The target was Proteinase inhibitor I42 chagasin domain-containing protein, from Chitinophagaceae.

Target sequence: MQEYQLSESDNGKKLQLKMDDHIVIKLPSSPGTGYNWEVQPNNHFMVSHQYTTQSDAGVGAGGMDVFELNPQTQVQNGSIRFIYRRAWEDASKAGKTFSISYQIQ

Starting nanobody (VHH), numbered sequentially along the chain: QLQLVESGGGLVQPGGSLRLSCEASGFTFSLAVTGWYRQAPGKQRELVAFINSYGYTHYADSVKGRFTISRDNAKNTVYLQMNSLRPEDTAIYYCAADILEDGRVRHYWGKGTPVTVSS

A model of the two together, with the target as the first chain:
């Protein structure tokens, strides 16, 4: 049973996971600017998404989008992708991306 | 299959209130950005409000202080409470969802629910 703590610098990392492992991904985010991280769901993980900072800190205040990933099935080769964008804008105007690849045994 | 089904539109007097509902299915609602757009005759479709997966909200300036968006993940439903309605709010209101699929943002729309504000 391993808990993996990942940050933006872990973009592109490949993980060897077991079904009882747990992944926490923390990505810098400023929702007051309109930008948030979004995840492309897949059936490899159950994903929860939270934001950590004081909600009344004002427009542009920094914080973290926090994603918790729990393996759901065995996978020989998989990836999961995140995109930093404004919800009302075209994805071609996305600011950043984050992804990891993995096997789940 | 993905569905967005709006309800709650109708005819209302200026200064009145309506509550729109949109029941969603066929996608992971709890991780989606959902919201409301509107289109008046002869005008471009415009954003009214959205709410993201953890509850962050955004409103068009024209509706701030009068409209409130909310979501209920247990019911896969997004709501728009519209208070202090004006004739300028007359439009077809569309439920919308933005979903990241296959490395792309996909935009989905309901059929719309008409709202008419007139005396």
């Amino acid at each position: 049973m391993q808990e993996y703590q990942l940050s933006e610098s872990d973009n592109g990392k490949k993980l060897q996971l077991k079904m009882d492992d747990h992944i926490v991904i923390k990505l810098p985010s400023s929702p007051g600017t309109g930008y948030n991280w979004e995840v492309q769901p897949n059936n490899h993980f159950m994903v929860s998404h939270q934001y950590t900072t004081q909600s009344d800190a004002g427009v542009g205040a920094g914080g973290m989008d926090v994603f918790e990933l729990n393996p759901q099935t065995q996978v020989q080769n998989g990836s999961i992708r995140f995109i930093y964008r404004r919800a009302w804008e075209d994805a071609s105007k996305a600011g950043k991306t984050f992804s990891i690849s993995y096997q789940i045994q | 299959q993905l569905q967005l089904v709006e309800s709650g539109g109708g005819l209302v007097q200026p200064g009145g209130s309506l509550r729109l509902s949109c029941e969603a299915s066929g996608f992971t609602f709890s991780l989606a950005v959902t919201g409301w757009y509107r289109q008046a005759p002869g005008k471009q479709r415009e954003l009214v409000a959205f709410i993201n997966s953890y509850g962050y909200t955004h409103y068009a300036d024209s509706v701030k202080g009068r409209f409130t968006i909310s979501r209920d993940n247990a019911k896969n439903t997004v709501y728009l409470q519209m208070n202090s309605l004006r004739p300028e709010d007359t439009a077809i209101y569309y439920c919308a969802a933005d979903i990241l699929e296959d490395g792309r943002v996909r935009h989905y729309w309901g059929k719309g629910t008409p709202v008419t504000v007139s005396s």

All structures and binding outcomes described here were computed predictions, not measurements.

The first round made the edit T34M in CDR1, where the binder's Thr34 had no consistent contact with the target. The modelled interface improved, and the variant became the parent. Met34 only grazed target Trp88, but binder His107 now rested against that tryptophan, suggesting an indirect benefit.

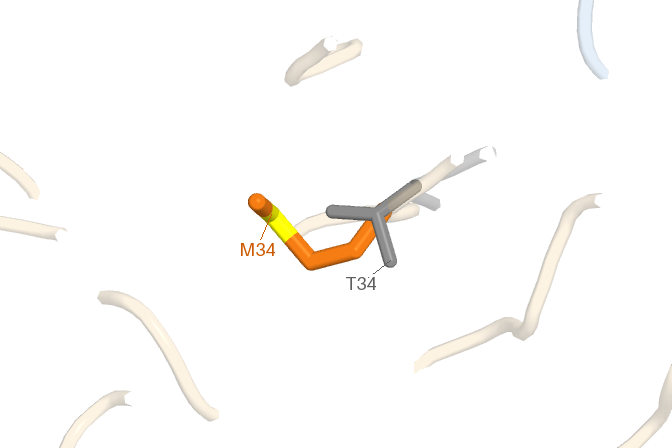
The T34M site, with the old side chain gray and the new one orange; target residues, blue in close-ups, were too distant to be drawn. Only one of the repeated predictions is pictured each time, with dashes for its possible hydrogen bonds; a bond that most other predictions lack is treated as absent in the text.

Round two tested L31Y+E101Y. Leu31 in CDR1 had lain against target Val39, Pro41 and Val47, while Glu101 in CDR3 brushed target Gln40. The predicted loss was large, and the binder could not be placed reliably. Tyrosine may have been too bulky for this small hydrophobic patch, although either edit could have been responsible.

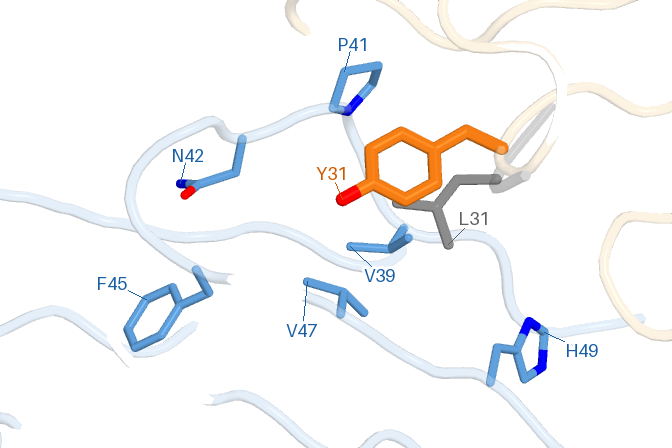
L31Y beside target Val39, Pro41 and Val47.

In L31I+V105F, the same leucine was replaced along with CDR3's Val105, which had touched target Arg85 and Ala91. The variant came out behind in the prediction. Ile31 kept the leucine's partners, but Phe105 retained only Arg85. Binder Ile99 reached target Pro41, while binder Thr28, Leu47 and Gly103 lost their contacts, perhaps because the altered shapes shifted the fit.

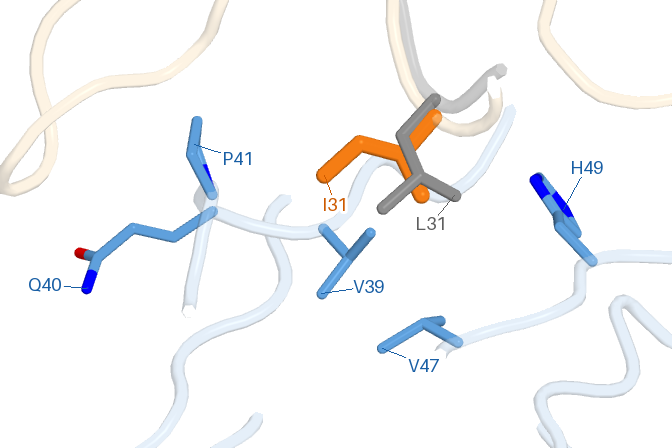
L31I with target Val39, Gln40, Pro41 and Val47.

Y54F+Y56F removed two hydroxyls from CDR2. Tyr54 had hydrogen-bonded to target Asn36 and lain along His49, Gln50 and Tyr51; Tyr56 had touched target Pro31 and hydrogen-bonded to its backbone. The modelled interface deteriorated sharply, leaving no dependable pose. Since both rings remained, one or both hydroxyls probably mattered.

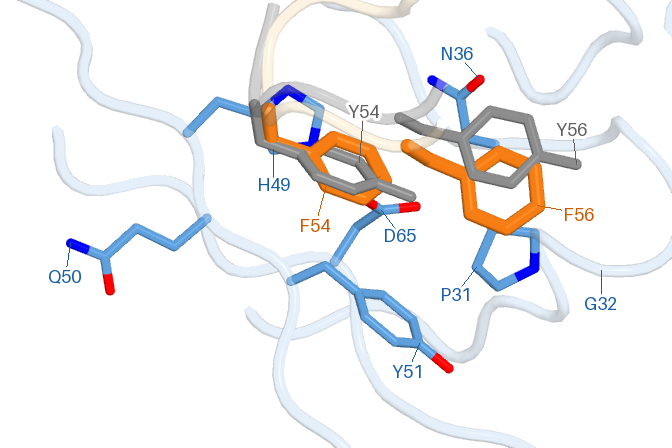
Y54F+Y56F near target Pro31, Asn36 and His49.

Round five introduced L100R+D102S in CDR3, where Leu100 had packed against target Gln40 and Ile83, and Asp102 had lightly met Gln40. A large predicted loss followed. No convincing complex emerged, possibly because a charged side chain suited the nonpolar surface of Ile83 poorly, though the serine's share was unknown.

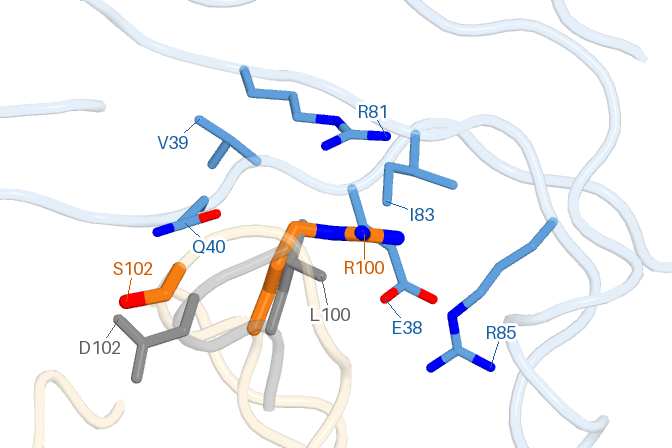
L100R+D102S laid onto the parent's pose, near target Gln40, Ile83 and Arg85.

L100T+D102N changed the same neighbours of target Gln40 and Ile83 to neutral polar residues. This variant fell far behind in the prediction, with its placement uncertain. Added positive charge thus could not explain both results; losing leucine's hydrophobic reach or the aspartate's side chain could.

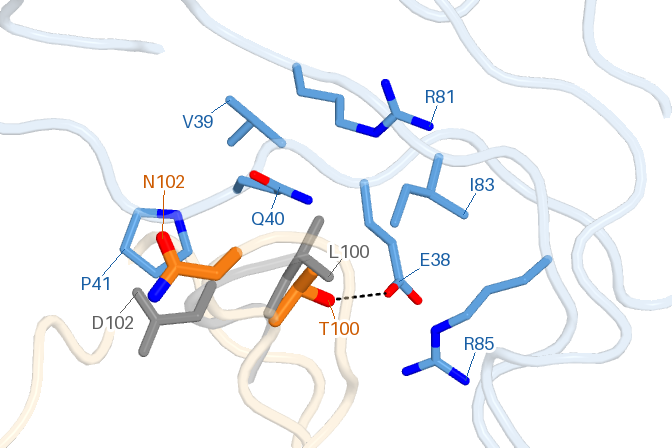
L100T+D102N beside target Glu38, Gln40 and Ile83.

Next came R104E+H107I, also in CDR3. Arg104 had lacked a stable partner, whereas His107 had leaned on target Trp88. The result was a predicted gain, and both edits were carried forward. Ile107 stayed against Trp88 and Glu104 skimmed target Ala91. Binder Val33 gained contact with target Ala87, although binder Leu47 left Trp88 and binder Asp98 approached the like charge of target Glu38. A more hydrophobic neighbour may have suited the tryptophan, but neither edit was tested alone.

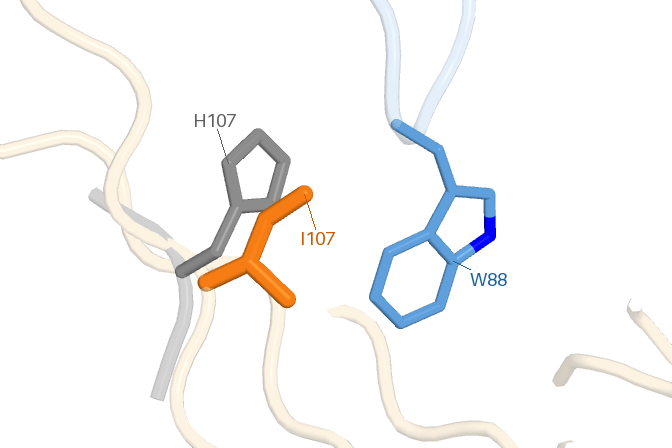
H107I next to target Trp88.

Round eight applied L31I by itself to the leucine facing target Val39, Pro41 and Val47. The modelled interface deteriorated. Ile31 touched the same residues and binder Tyr54 added packing against target Asn36, but binder Thr28 lost target Pro41. Isoleucine branches closer to the backbone than leucine, so the patch seemed sensitive to shape even at equal size.

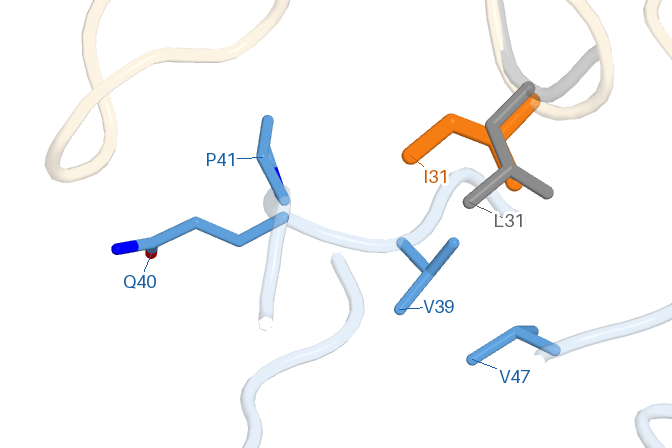
L31I facing target Val39, Pro41 and Val47.

G35M+Y54W enlarged CDR1's Gly35, which had just reached target Trp88, and Tyr54, the hydrogen-bonding partner of target Asn36. The prediction put the variant far behind. Without a trustworthy pose the cause remained open: methionine may have crowded Trp88, or the new indole may have failed to replace tyrosine's hydroxyl.

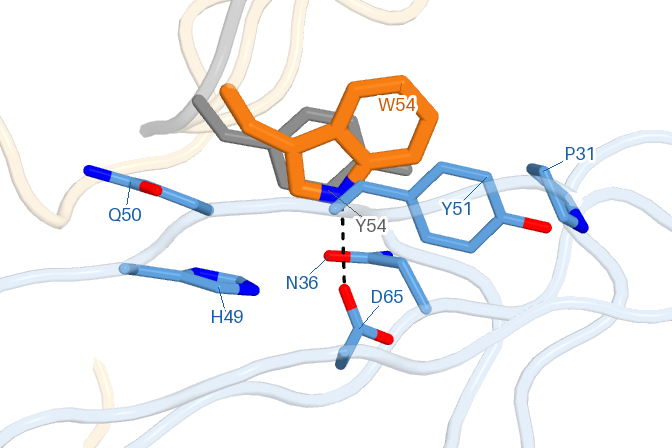
Y54W among target Asn36, His49, Gln50 and Tyr51.

Round ten combined D98I+G103Y in CDR3. Asp98, though close to target Glu38, had formed a salt bridge with Arg85, touched Trp88 and hydrogen-bonded to its backbone. Binder Gly103 had made a backbone hydrogen bond to target Gln40. The predicted loss was severe, and no clear binding arrangement remained. Isoleucine could supply neither of the aspartate's polar interactions, and replacing glycine may also have strained the loop.

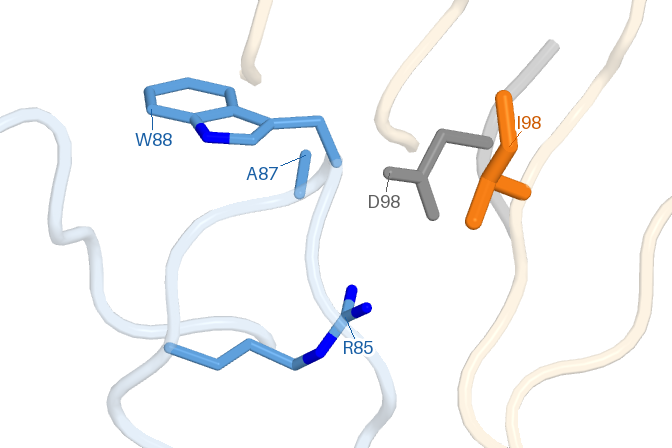
D98I beside target Arg85, Ala87 and Trp88.

G35Y+D102N replaced the glycine at the edge of target Trp88 and binder Asp102, which in this parent had a backbone hydrogen bond to target Gln40. The modelled interface deteriorated greatly, and the binder found no reliable position. Crowding at position 35 was again plausible, but D102N had also appeared in an earlier large loss.

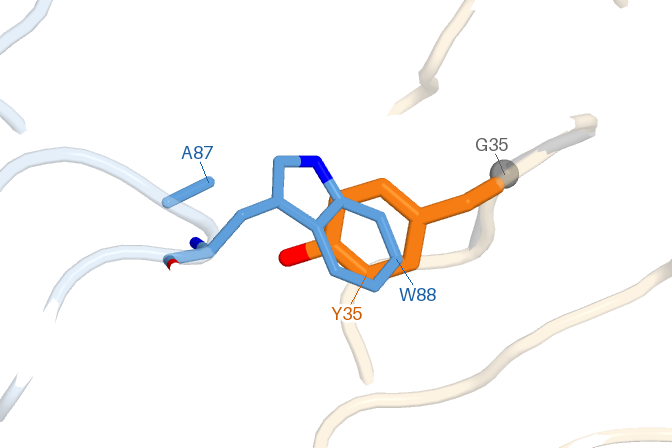
G35Y laid onto the parent's pose, with target Ala87 and Trp88.

L100K+I107R placed positive charges where Leu100 had covered target Glu38, Gln40 and Ile83, and Ile107 had met target Trp88. The variant came out far behind in the prediction. Its contacts could not be assigned, but the nearby glutamate apparently did not compensate for exchanging two hydrophobic side chains for charged ones.

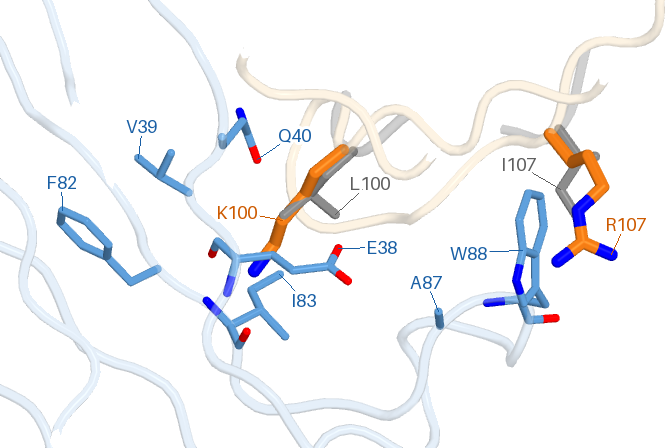
L100K+I107R laid onto the parent's pose, near target Glu38, Ile83 and Trp88.

With Y54N+V105E, the edits fell on the tyrosine spanning target Asn36 and His49 through Tyr51, and the valine against target Arg85 and Ala91. A large predicted loss resulted, with no credible pose. Lost packing at either site may have outweighed any attraction between the new glutamate and Arg85.

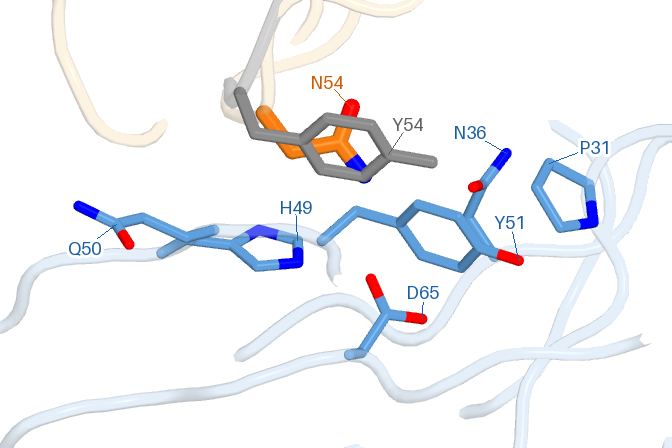
Y54N laid onto the parent's pose, near target Asn36, His49 and Tyr51.

Round fourteen, A96G+I107F, altered two CDR3 residues that had both pressed against target Trp88. The modelled interface deteriorated markedly. Phe107 maintained that contact, but Gly96 hardly reached the tryptophan and binder Val33 lost it. A larger ring at one position apparently could not make up for looser packing at others, although the edits' effects were not separated.

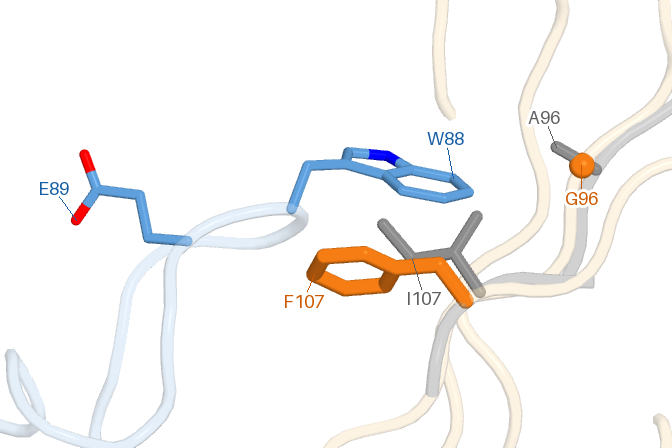
A96G+I107F around target Trp88 and Glu89.

Y56F was then tested alone, at the tyrosine that had touched target Pro31 and hydrogen-bonded to its backbone. It came out behind in the prediction. Phe56 preserved the packing without the bond, suggesting that a wholly nonpolar side chain served this position less well.

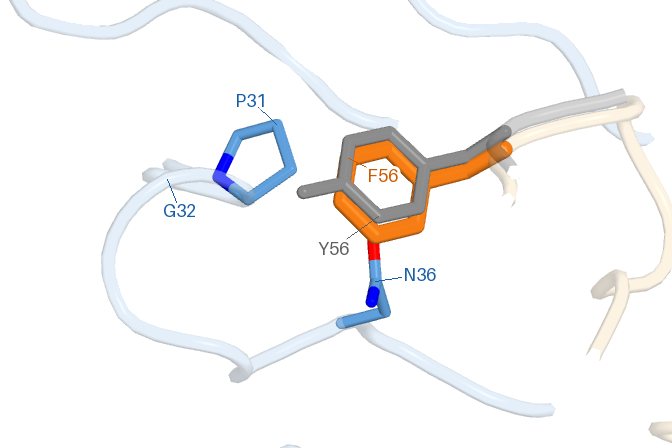
Y56F near target Pro31, Gly32 and Asn36.

V33I+Y56R replaced that same partner of Pro31 together with CDR1's Val33, which had sat against target Ala87 and Trp88. The modelled interface improved, and this variant became the parent. Ile33 additionally reached target Glu38, whose charge no longer lay close to binder Asp98. Binder Leu100 gained target Val39 and Arg85, and binder Tyr54 added packing on target Asn36. Arg56 touched Pro31 without the hydrogen bond, which was therefore dispensable in this combination. Fuller packing at position 33, a long polar side chain at 56, or both may have helped.

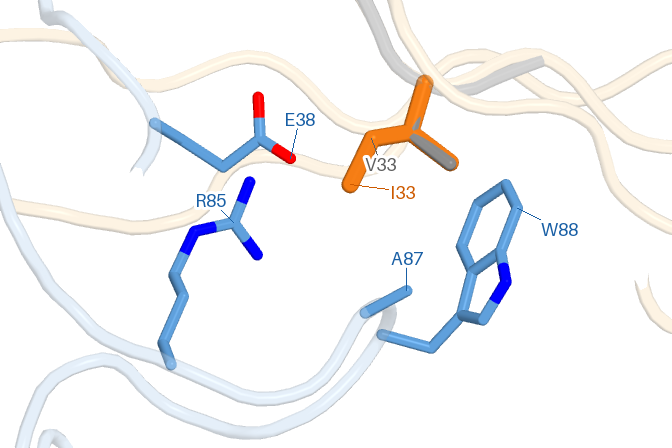
V33I among target Glu38, Arg85, Ala87 and Trp88.

Round seventeen tried L31I+V105Y, at the leucine on target Val39, Pro41 and Val47 and the valine on target Arg85 and Ala91. The predicted loss was large, and the pose was unresolved. L31I alone had cost less in an earlier parent, so the bulky tyrosine probably added to the penalty.

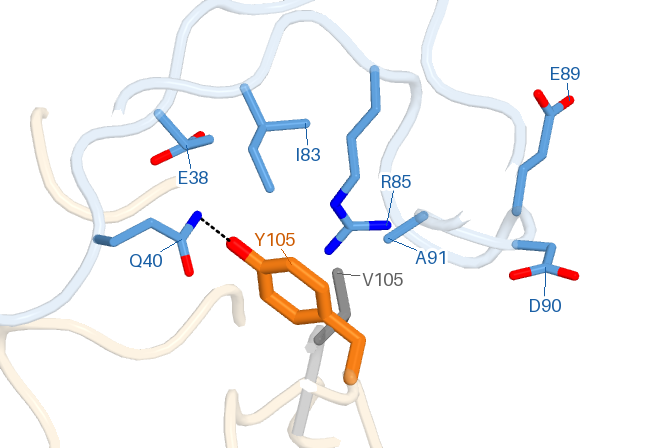
V105Y near target Arg85, Asp90 and Ala91.

The best design overall came from round sixteen, carried V33I+T34M+Y56R+R104E+H107I, and stood far ahead of the start in the prediction, with a confidently modelled interface.

Final sequence: QLQLVESGGGLVQPGGSLRLSCEASGFTFSLAIMGWYRQAPGKQRELVAFINSYGRTHYADSVKGRFTISRDNAKNTVYLQMNSLRPEDTAIYYCAADILEDGEVRIYWGKGTPVTVSS

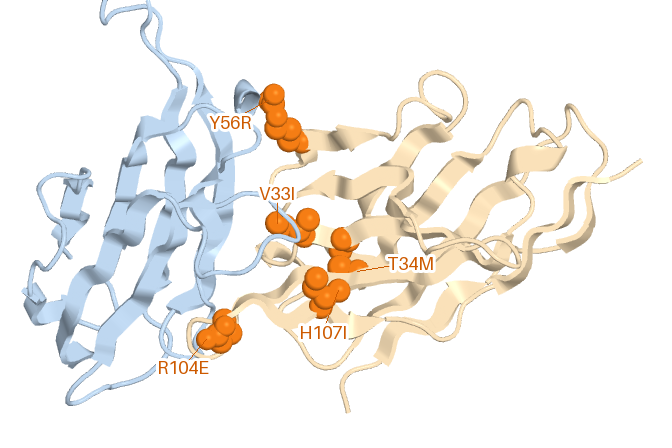
The final complex, with the target pale blue, the binder pale orange and the side chains that differ from the start as orange spheres.

Taken together, the predictions favored a binder that surrounded target Trp88 with hydrophobic and aromatic side chains: Ile33, Tyr37, Phe50, Ala96 and Ile107, with Met34 apparently helping indirectly. They favored leucine at binder position 31, on target Val39, Pro41 and Val47, and at 100, across the surface around target Gln40 and Ile83, with a compact valine at 105. The best model's polar links joined binder Asp98 to target Arg85 and Trp88, Tyr54 to target Asn36, Ser53 to target His49, and the Gly103 backbone to target Gln40. Position 56 accommodated tyrosine or, alongside Ile33, arginine.

The predictions disfavored isoleucine at binder position 31 and phenylalanine at 56, each tested alone. On the less certain evidence of paired edits, they also disfavored bulk at 35, aromatic or acidic residues at 105, polar or charged residues at 100, arginine or phenylalanine at 107, and replacement of Tyr54, Ala96, Asp98, Asp102 or Gly103.